# A nanobody interface with stringent starvation protein A

The target was bacterial stringent starvation protein A.

Target sequence: MLELYHASGSLCSQKVKLVLAEKNLEWKSHPLNLLTFENLQPSYIQLNSKGVVPTLIHNDKVITDSAIIIRYLDEQFLHPKLTPAEPAFVEKMSYWIGLQDKFPMVELIYGNFRGIEGLVLRRSVQIKERLIPKLMQANSGLKEQYAAKLKDVNQLNSTIRNAKEIESINAKIEPLLEQLDEQLRQTDWLCGTTYSLADTVWTAVLNWLDELKFGYLWADNKHPALRAYFNRLKARPSFITAIKSDEMPLPMILAGLRRIFLSI

Starting nanobody sequence: EVQLVESGGGLVQPGGSLTLSCAASGFTSDILVTAWYRQAPGKKRELVAYILSDGYIGYMKSVKGRFTISRDNAKNSVYLQMNSLRAEDTAVYYCAALVLRGPRSYWGQGTLVTVSS

Predicted complex (target, then binder):
């Protein structure tokens, strides 16, 4: 029995949902509302000490970190296999996954929204800075976990309010996309002739870049192999299931917006 | 895909009243939040009042009890009734909407409110 704690629109949750969809696996959904801070509840921190989504439960085994989760799923469920047979391509797969893991996608997403949606996200980070100390005091057994979370939240708040840091992060996008385009001039998928875990990861990333209006970087004569690749990714049934159909229910959206707007 | 047009601004004496209107057109069924913001010269734009699609309403502290936000769904319009106006309420007032499909904000062009004796 597979169970997933996840949030709609979470990049890391989308990576896992793409793998689940590619393998046609059934799973029990535990959606968390990040705008009402369900990921900070003590019961969730005990499952995921970093207070992030996703968390996979399989036969009472708790697995965290999306990069670990997608490898676990591919090891446990072999049809289809999403790891290449050739060791050199496995090494390429690890490279592409690691490249994404090191890129500050959360800062990119939070820092590039400028309207009401940007205000919601920035207010949510400010509210977490005030909420976490209270949770620490009320939950002494989880003090270390909440202290680490507070440090991460403070750093995020600092970065997303700094226009020059966001500009620096934005400027790193095109060099990454050029690496992808160069590989994709040679192969249909990042790791050769077959779709792999690297492609699931970069599906979520490219979709978020498109949502953030960075699609001009693969328009016209820019990076045409990458453009063709993204079209191939969007044509897969897993993209519809894991990305396009991944919508937060309206009551959860409204509860989150109320929580954010009622807080000063 | 959503257009917002504010109206109703003008010059008013302290203690007076004005009603601002925000008329929405386009894909108005996707609107999650309609909000009034204001920006006084040399100051940051600040949230004044908001109404969620399910009817929840909120106000900034300095206007609570003096301002009332309301909505007429038939006219796709949101109103801000401003009573007991003070000099510090002088600002350009903006209507903004947050829409459901791919979080997007839309803004009107603004309407000037001047409170002056």
């Amino acid at each position: 029995m597979l169970e997933l704690y996840h949030a709609s629109g979470s990049l890391c949750s989308q990576k896992v949902k793409l793998v689940l969809a590619e393998k046609n696996l059934e799973w029990k959904s535990h959606p968390l509302n990040l705008l009402t801070f369900e990921n900070l509840q003590p019961s969730y921190i005990q499952l995921n000490s970093k207070g992030v989504v996703p968390t996979l439960i399989h036969n009472d085994k708790v697995i965290t970190d999306s990069a670990i989760i997608i490898r676990y799923l591919d090891e446990q469920f072999l049809h289809p296999k999403l790891t290449p047979a050739e060791p050199a391509f496995v090494e390429k797969m690890s490279y592409w996954i690691g490249l994404q893991d090191k890129f500050p996608m959360v800062e990119l997403i939070y820092g590039n929204f400028r309207g009401i949606e940007g205000l919601v996200l920035r207010r949510s980070v400010q509210i977490k800075e005030r909420l976490i100390p209270k949770l620490m005091q009320a939950n002494s057994g989880l003090k270390e976990q909440y202290a680490a979370k507070l440090k991460d939240v403070n750093q995020l708040n600092s970065t997303i309010r700094n226009a020059k840091e966001i500009e620096s992060i934005n400027a790193k996008i095109e060099p990454l996309l050029e690496q992808l385009d160069e590989q994709l001039r040679q192969t249909d998928w990042l790791c050769g002739t077959t779709y792999s875990l690297a492609d699931t990861v970069w599906t979520a990333v490219l979709n978020w870049l498109d949502e953030l209006k960075f699609g001009y970087l693969w328009a016209d004569n820019k990076h045409p192999a990458l453009r063709a690749y993204f079209n191939r990714l969007k044509a897969r049934p897993s993209f519809i299931t894991a990305i396009k159909s991944d919508e937060m229910p309206l009551p959860m959206i409204l509860a989150g917006l109320r929580r954010i707007f009622l807080s000063i | 895909e959503v257009q917002l047009v504010e109206s109703g601004g003008g010059l008013v004496q302290p203690g007076g009243s004005l009603t601002l209107s925000c008329a929405a057109s386009g894909f108005t069924s996707d609107i999650l939040v309609t909000a009034w913001y204001r920006q006084a010269p040399g100051k940051k734009r600040e949230l004044v009042a908001y109404i969620l699609s399910d009817g929840y309403i909120g106000y900034m502290k300095s206007v609570k009890g003096r301002f009332t936000i309301s909505r007429d769904n038939a006219k796709n319009s949101v109103y801000l009734q401003m009573n007991s106006l003070r000099a510090e309420d002088t600002a350009v007032y903006y209507c903004a909407a947050l829409v459901l499909r791919g979080p997007r904000s839309y803004w009107g062009q603004g309407t000037l409110v001047t409170v002056s004796s």

All structures and binding outcomes here were computed predictions, not experimental measurements.

## CDR2 and the target's C-terminal region

The first step made two mutations in the binder's CDR2, S53L/Y56F. S53 had only grazed target L254, while Y56 had rested against target R258. The pair was strongly favored by the calculation and became the incumbent, the best design so far and the base for the next mutations. L53 now packed against target L250 and L254, and F56 reached target F261 and L262 as well as R258, although binder L47 lost its contact with F261. Both mutations put less polar side chains against a largely hydrophobic helical surface, a plausible source of the gain, but this step could not divide the credit.

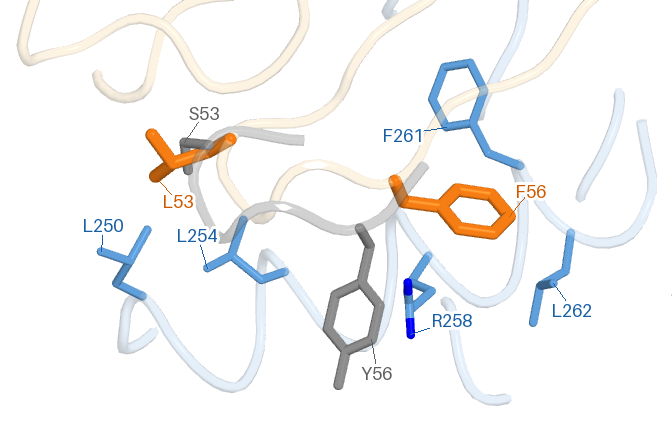
S53L/Y56F with target L250, L254, R258, F261 and L262, showing old side chains in gray, new ones in orange and target residues in blue. Each close-up shows one of several predicted models, with close polar atoms joined by dashes; the description keeps to bonds found in a majority of the models.

V33I/F56G changed CDR1 and CDR2 together. Binder V33 had touched target I116 and F261, and F56 had lain against target R258, F261 and L262. Computed binding went down, and the incumbent stayed. I33 kept F261 but exchanged I116 for target L257, G56 made no stable contact, and binder L52 came away from L257. Removing the aromatic ring was a likely cost, though the effect of the isoleucine could not be separated from it.

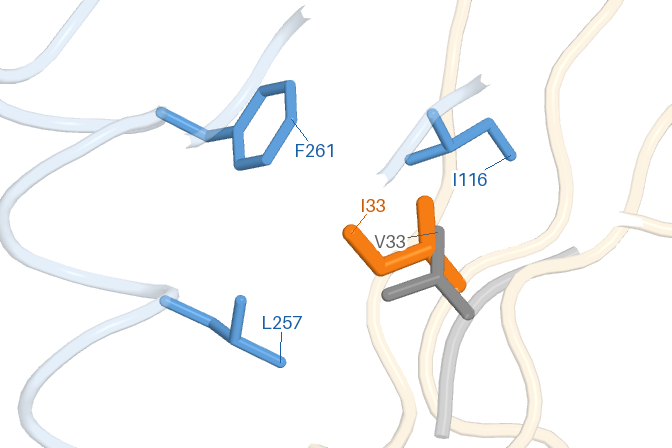
V33I with target I116, L257 and F261.

## The CDR3 and CDR2 sides of the interface

In CDR3, S105R replaced a serine that sat against target G115 and formed hydrogen bonds to target E117 and the backbone of target I116. The variant was a far poorer predicted binder and was dropped. The calculation could not place it reliably on the target, so there were no new contacts to interpret. A long arginine probably could not reproduce the close hydrogen bonding of a small hydroxyl side chain, even with an acidic residue nearby.

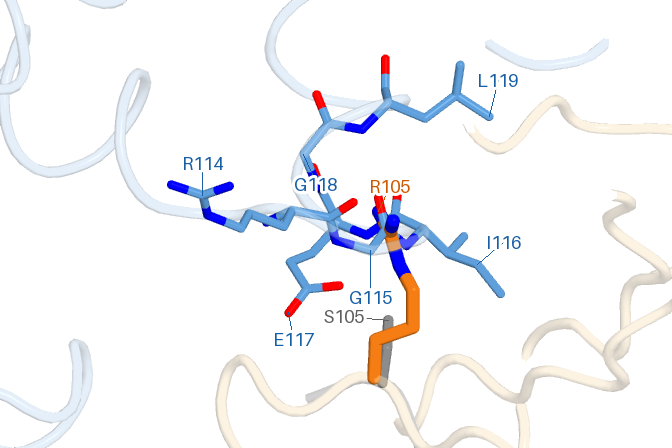
S105R, with the variant overlaid on the incumbent's pose, beside target R114, G115, I116, E117, G118 and L119.

F56Y returned tyrosine to the CDR2 position where phenylalanine had contacted target R258, F261 and L262. The calculation disfavored it, so F56 was kept. Y56 touched the same residues, and binder A35 gained a contact with target I116, so the contacts did not explain the decline. One possibility was that the added hydroxyl was costly to bury in nonpolar surroundings. This step did isolate position 56: with L53 present, phenylalanine was preferred to tyrosine.

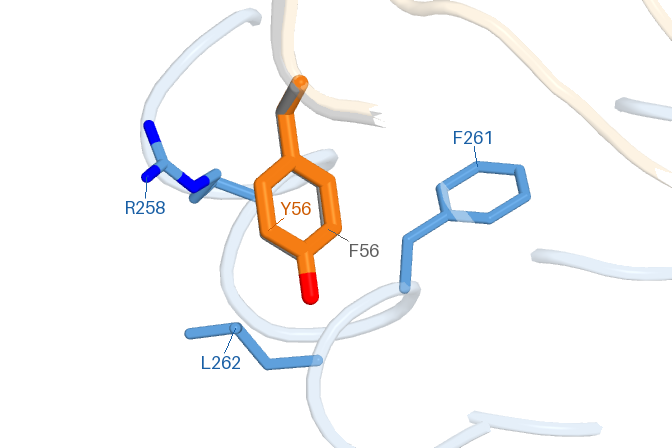
F56Y with target R258, F261 and L262.

S105T added a methyl group to the CDR3 serine that lay on target G115 and hydrogen-bonded to target E117 and the I116 backbone. Computed binding went up, and this variant became the incumbent. T105 preserved those interactions and also packed against I116. Threonine seemed to suit the site because it kept the hydroxyl close to the main chain while offering a little more nonpolar surface to the isoleucine.

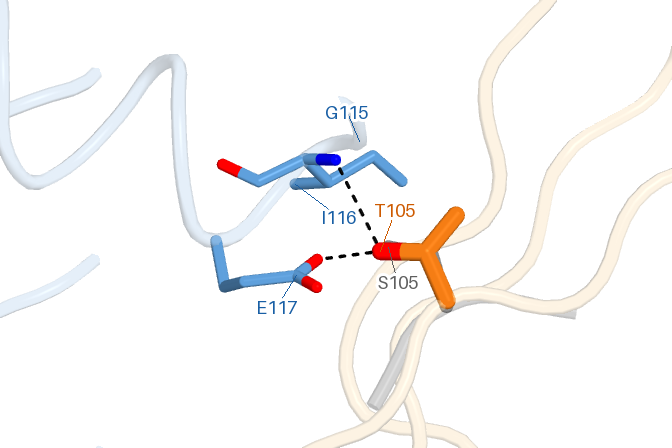
S105T with target G115, I116 and E117.

The next step combined V33Y/L52M. V33 in CDR1 had contacted target I116 and F261, and L52 in CDR2 had nestled against target L257, R258 and F261. The combination was strongly disfavored by the calculation, and neither mutation was carried forward. No dependable model of the complex emerged. Tyrosine may have been too large for the valine's space, or flexible methionine may have packed less well than leucine; this pair alone could not distinguish the two.

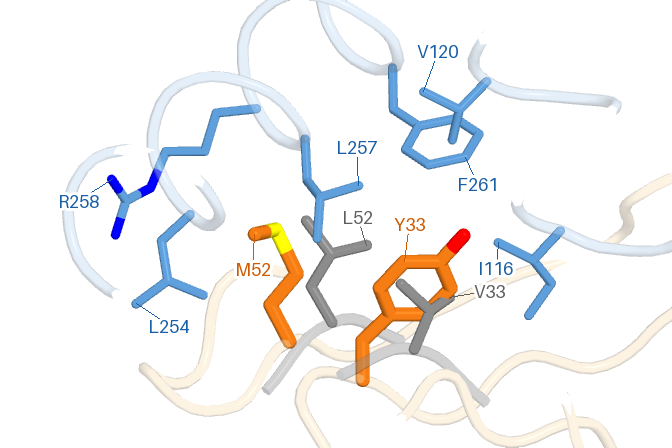
V33Y/L52M with target I116, V120, L254, L257, R258 and F261.

## Charged, polar and nonpolar contacts across the CDRs

R104D reversed a charge in CDR3. The arginine had packed against target K213, bringing two positive charges close together. The aspartate variant was a poorer predicted binder, and R104 remained. D104 only brushed target E117 and K213 and formed no salt bridge. The shorter side chain probably gave up useful packing without reaching the lysine's charge, and it may also have been repelled by E117. Nearby like charges were thus not enough to show that a reversal would help.

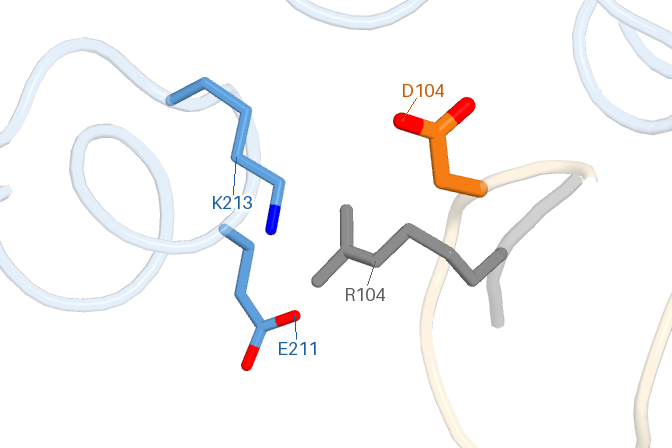
R104D with target E211 and K213.

Y50M replaced a CDR2 tyrosine that both leaned on target F261 and hydrogen-bonded to its backbone. Computed binding was about the same, which left the incumbent in place. M50 still packed against F261 but lacked the hydrogen bond. Elsewhere, binder L47 gained target L119, binder L32 lost target L257, and binder V33 and L52 both lost F261. The contacts did not make clear why these losses cost so little, but the result suggested that a sizeable nonpolar side chain was sufficient at position 50.

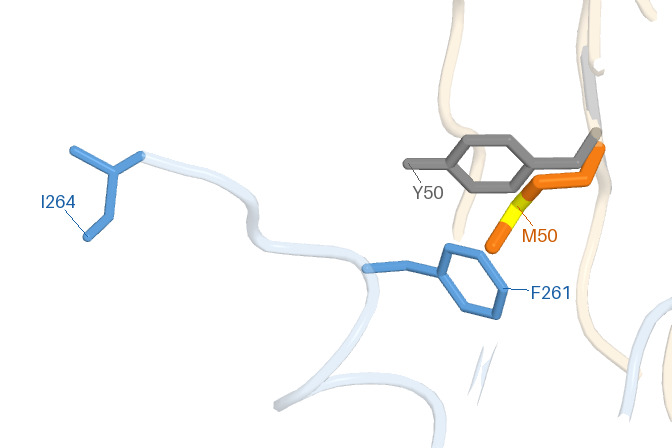
Y50M with target F261 and I264.

L100R put a charged residue in CDR3 where leucine had made only glancing contact with target I253. This variant was a better predicted binder and took over as the incumbent. R100 formed a salt bridge with target E247, hydrogen-bonded to the backbone of target M248, and packed against target L250 and I253. Binder L32 also picked up I253. The gain probably drew on both parts of arginine, with the aliphatic stem lying along hydrophobic helix residues and the guanidinium tip reaching polar partners in the adjoining loop.

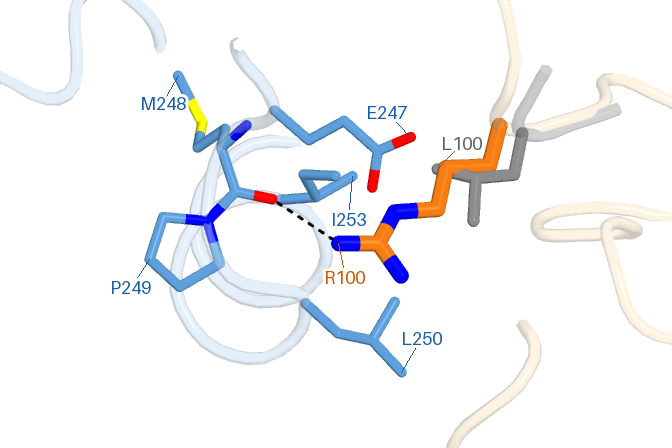
L100R with target E247, M248, P249, L250 and I253.

L32W enlarged the CDR1 residue that rested on target I253 and L257. Computed binding went down, so the leucine stayed. W32 touched the same target residues, but binder R100 lost its hydrogen bond to target M248 and its packing against target L250 and I253. The bulky indole appeared to displace the arginine without adding a partner of its own. A mutation could therefore keep its own contacts and still exact a cost through a neighbor.

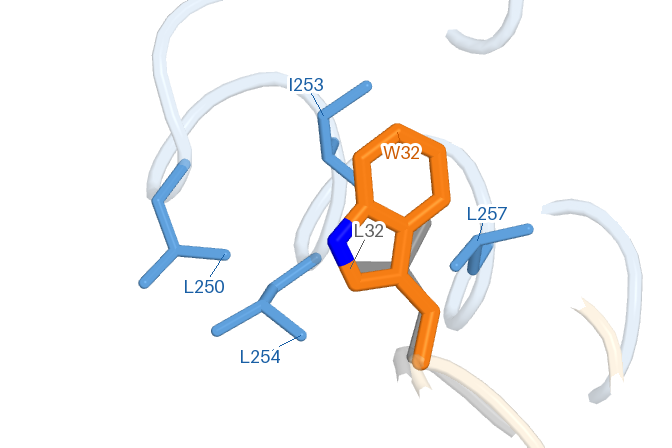
L32W with target L250, I253, L254 and L257.

## Around target I116 and F261

T105L exchanged threonine for leucine in CDR3. T105 had packed against target G115 and I116 while hydrogen-bonding to the I116 backbone and target E117. The calculation strongly disfavored the mutation, and T105 was retained. L105 still lay against G115 and I116, but the hydrogen bonds were gone. Taken with the serine and arginine variants, this suggested that the site depended on a compact hydroxyl side chain and that hydrophobic packing could not stand in for it.

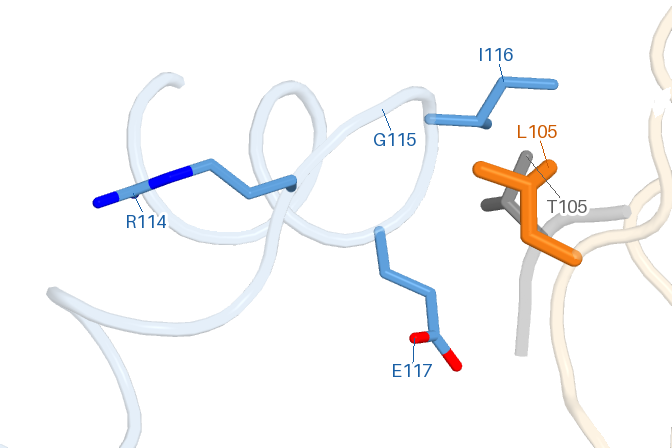
T105L with target R114, G115, I116 and E117.

V33Y was then made alone, at the CDR1 valine that touched target I116 and F261. Computed binding fell sharply, and the incumbent was unchanged. As with V33Y/L52M, the calculation found no trustworthy placement for the binder. Tyrosine was therefore enough to cause a large decline, probably because its ring could not fit in the space beside those target residues. The separate effect of L52M remained unknown.

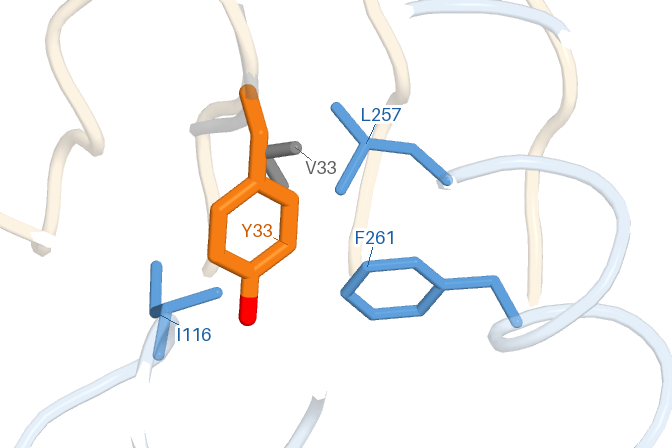
V33Y, with the variant overlaid on the incumbent's pose, beside target I116, L257 and F261.

A96M lengthened a small CDR3 side chain that had sat against target I116. The result was a poorer predicted binder and was set aside. The nanobody shifted on the target, leaving M96 in only faint contact with target F261. Binder V33, L47 and Y50 gained target L262, while binder L32, V33 and Y37 lost target I253, F261 and I116, respectively. Methionine likely needed more room than the site offered and pushed the interface into a less favorable arrangement.

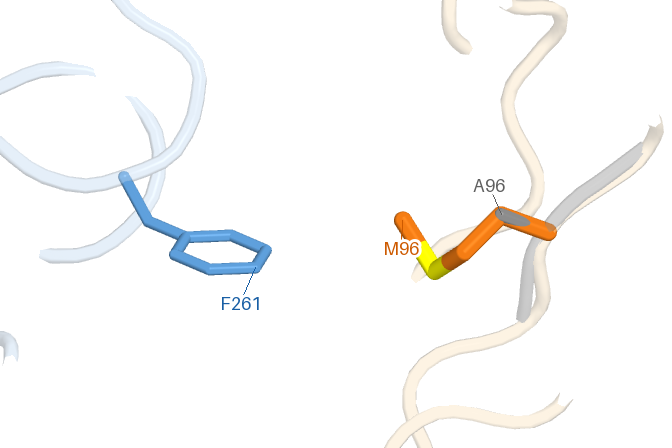
A96M beside target F261, with the incumbent overlaid on the variant's pose.

Y50F removed the hydroxyl from the CDR2 tyrosine that packed against target F261 and hydrogen-bonded to its backbone. The calculation showed no clear preference, so Y50 stayed. F50 kept the packing and lost the hydrogen bond. This agreed with Y50M and suggested that the bond contributed little overall, perhaps because water could satisfy the same groups about as well.

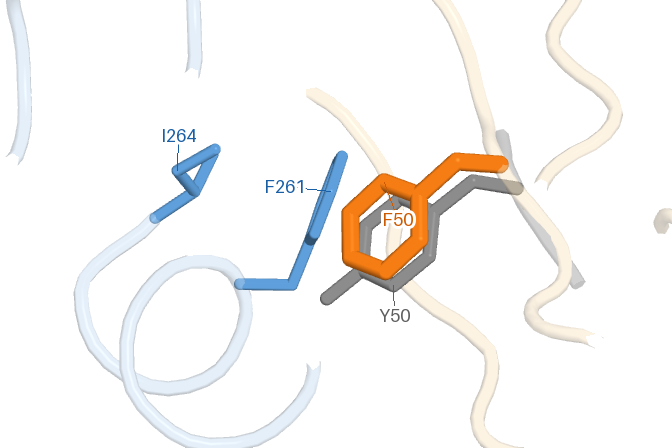
Y50F with target F261 and I264.

F56Q/T105W altered CDR2 and CDR3 at once. F56 had covered target R258, F261 and L262, and T105 had packed against target G115 and I116, with hydrogen bonds to the I116 backbone and target E117. Computed binding went down steeply, and the incumbent held. In a shifted pose, Q56 scarcely reached R258, and W105 lay against F261, away from the threonine's partners. Binder V33 and L47 gained target L262, and binder Y50 hydrogen-bonded to R258, but binder L32, V33 and Y37 lost target I253, F261 and I116, respectively. Earlier steps made both the lost ring and the lost hydroxyl plausible causes, though their shares could not be assigned.

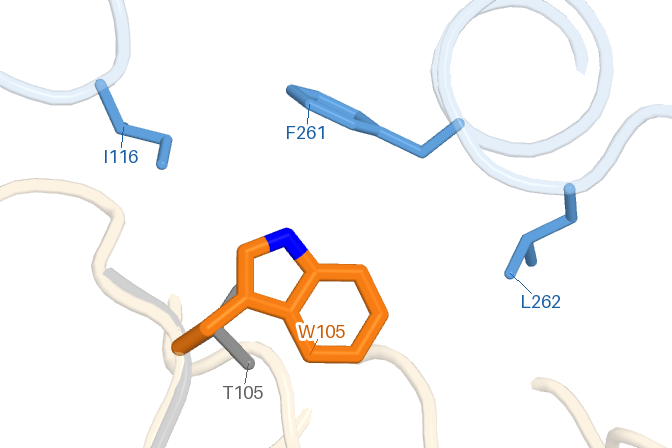
T105W beside target I116, F261 and L262, with the incumbent overlaid on the variant's pose.

## The interface as a whole

The best design of the series carried S53L/Y56F/L100R/S105T. It was a far better predicted binder than the starting nanobody, and its interface was modelled with confidence.

Final sequence: EVQLVESGGGLVQPGGSLTLSCAASGFTSDILVTAWYRQAPGKKRELVAYILLDGFIGYMKSVKGRFTISRDNAKNSVYLQMNSLRAEDTAVYYCAALVRRGPRTYWGQGTLVTVSS

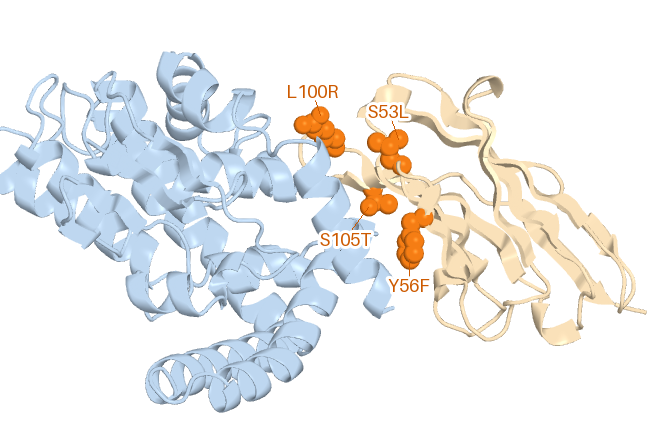
The whole final complex, with the target in pale blue, the binder in pale orange and the side chains that differ from the start as orange spheres.

The predictions favored a binder that covered the target's helical surface from L250 to L262 with hydrophobic side chains. Binder L32, L52, L53 and F56 supplied much of that cover, although the contributions of L52 and L53 were never isolated. Phenylalanine was preferred to tyrosine at binder position 56, whereas position 50 accepted tyrosine, phenylalanine or methionine against target F261. Beside target I116, the calculation preferred compact binder residues, valine at 33 and alanine at 96, with Y37 and L98 adding further packing.

Among polar contacts, the predictions favored a small hydroxyl side chain at binder position 105, threonine ahead of serine, to engage target E117 and the I116 backbone. They also favored arginine at 100, reaching target E247 and M248, and arginine over aspartate at 104 despite the nearby target K213. Binder D54 formed a salt bridge with target R258 in the model but was never varied.

The changes to avoid, by these predictions, were large side chains at binder positions 32, 33 and 96, replacement of the phenylalanine at 56, and charge reversal at 104. Among single mutations, tyrosine at 33 and loss of the small hydroxyl side chain at 105 carried the heaviest computed costs.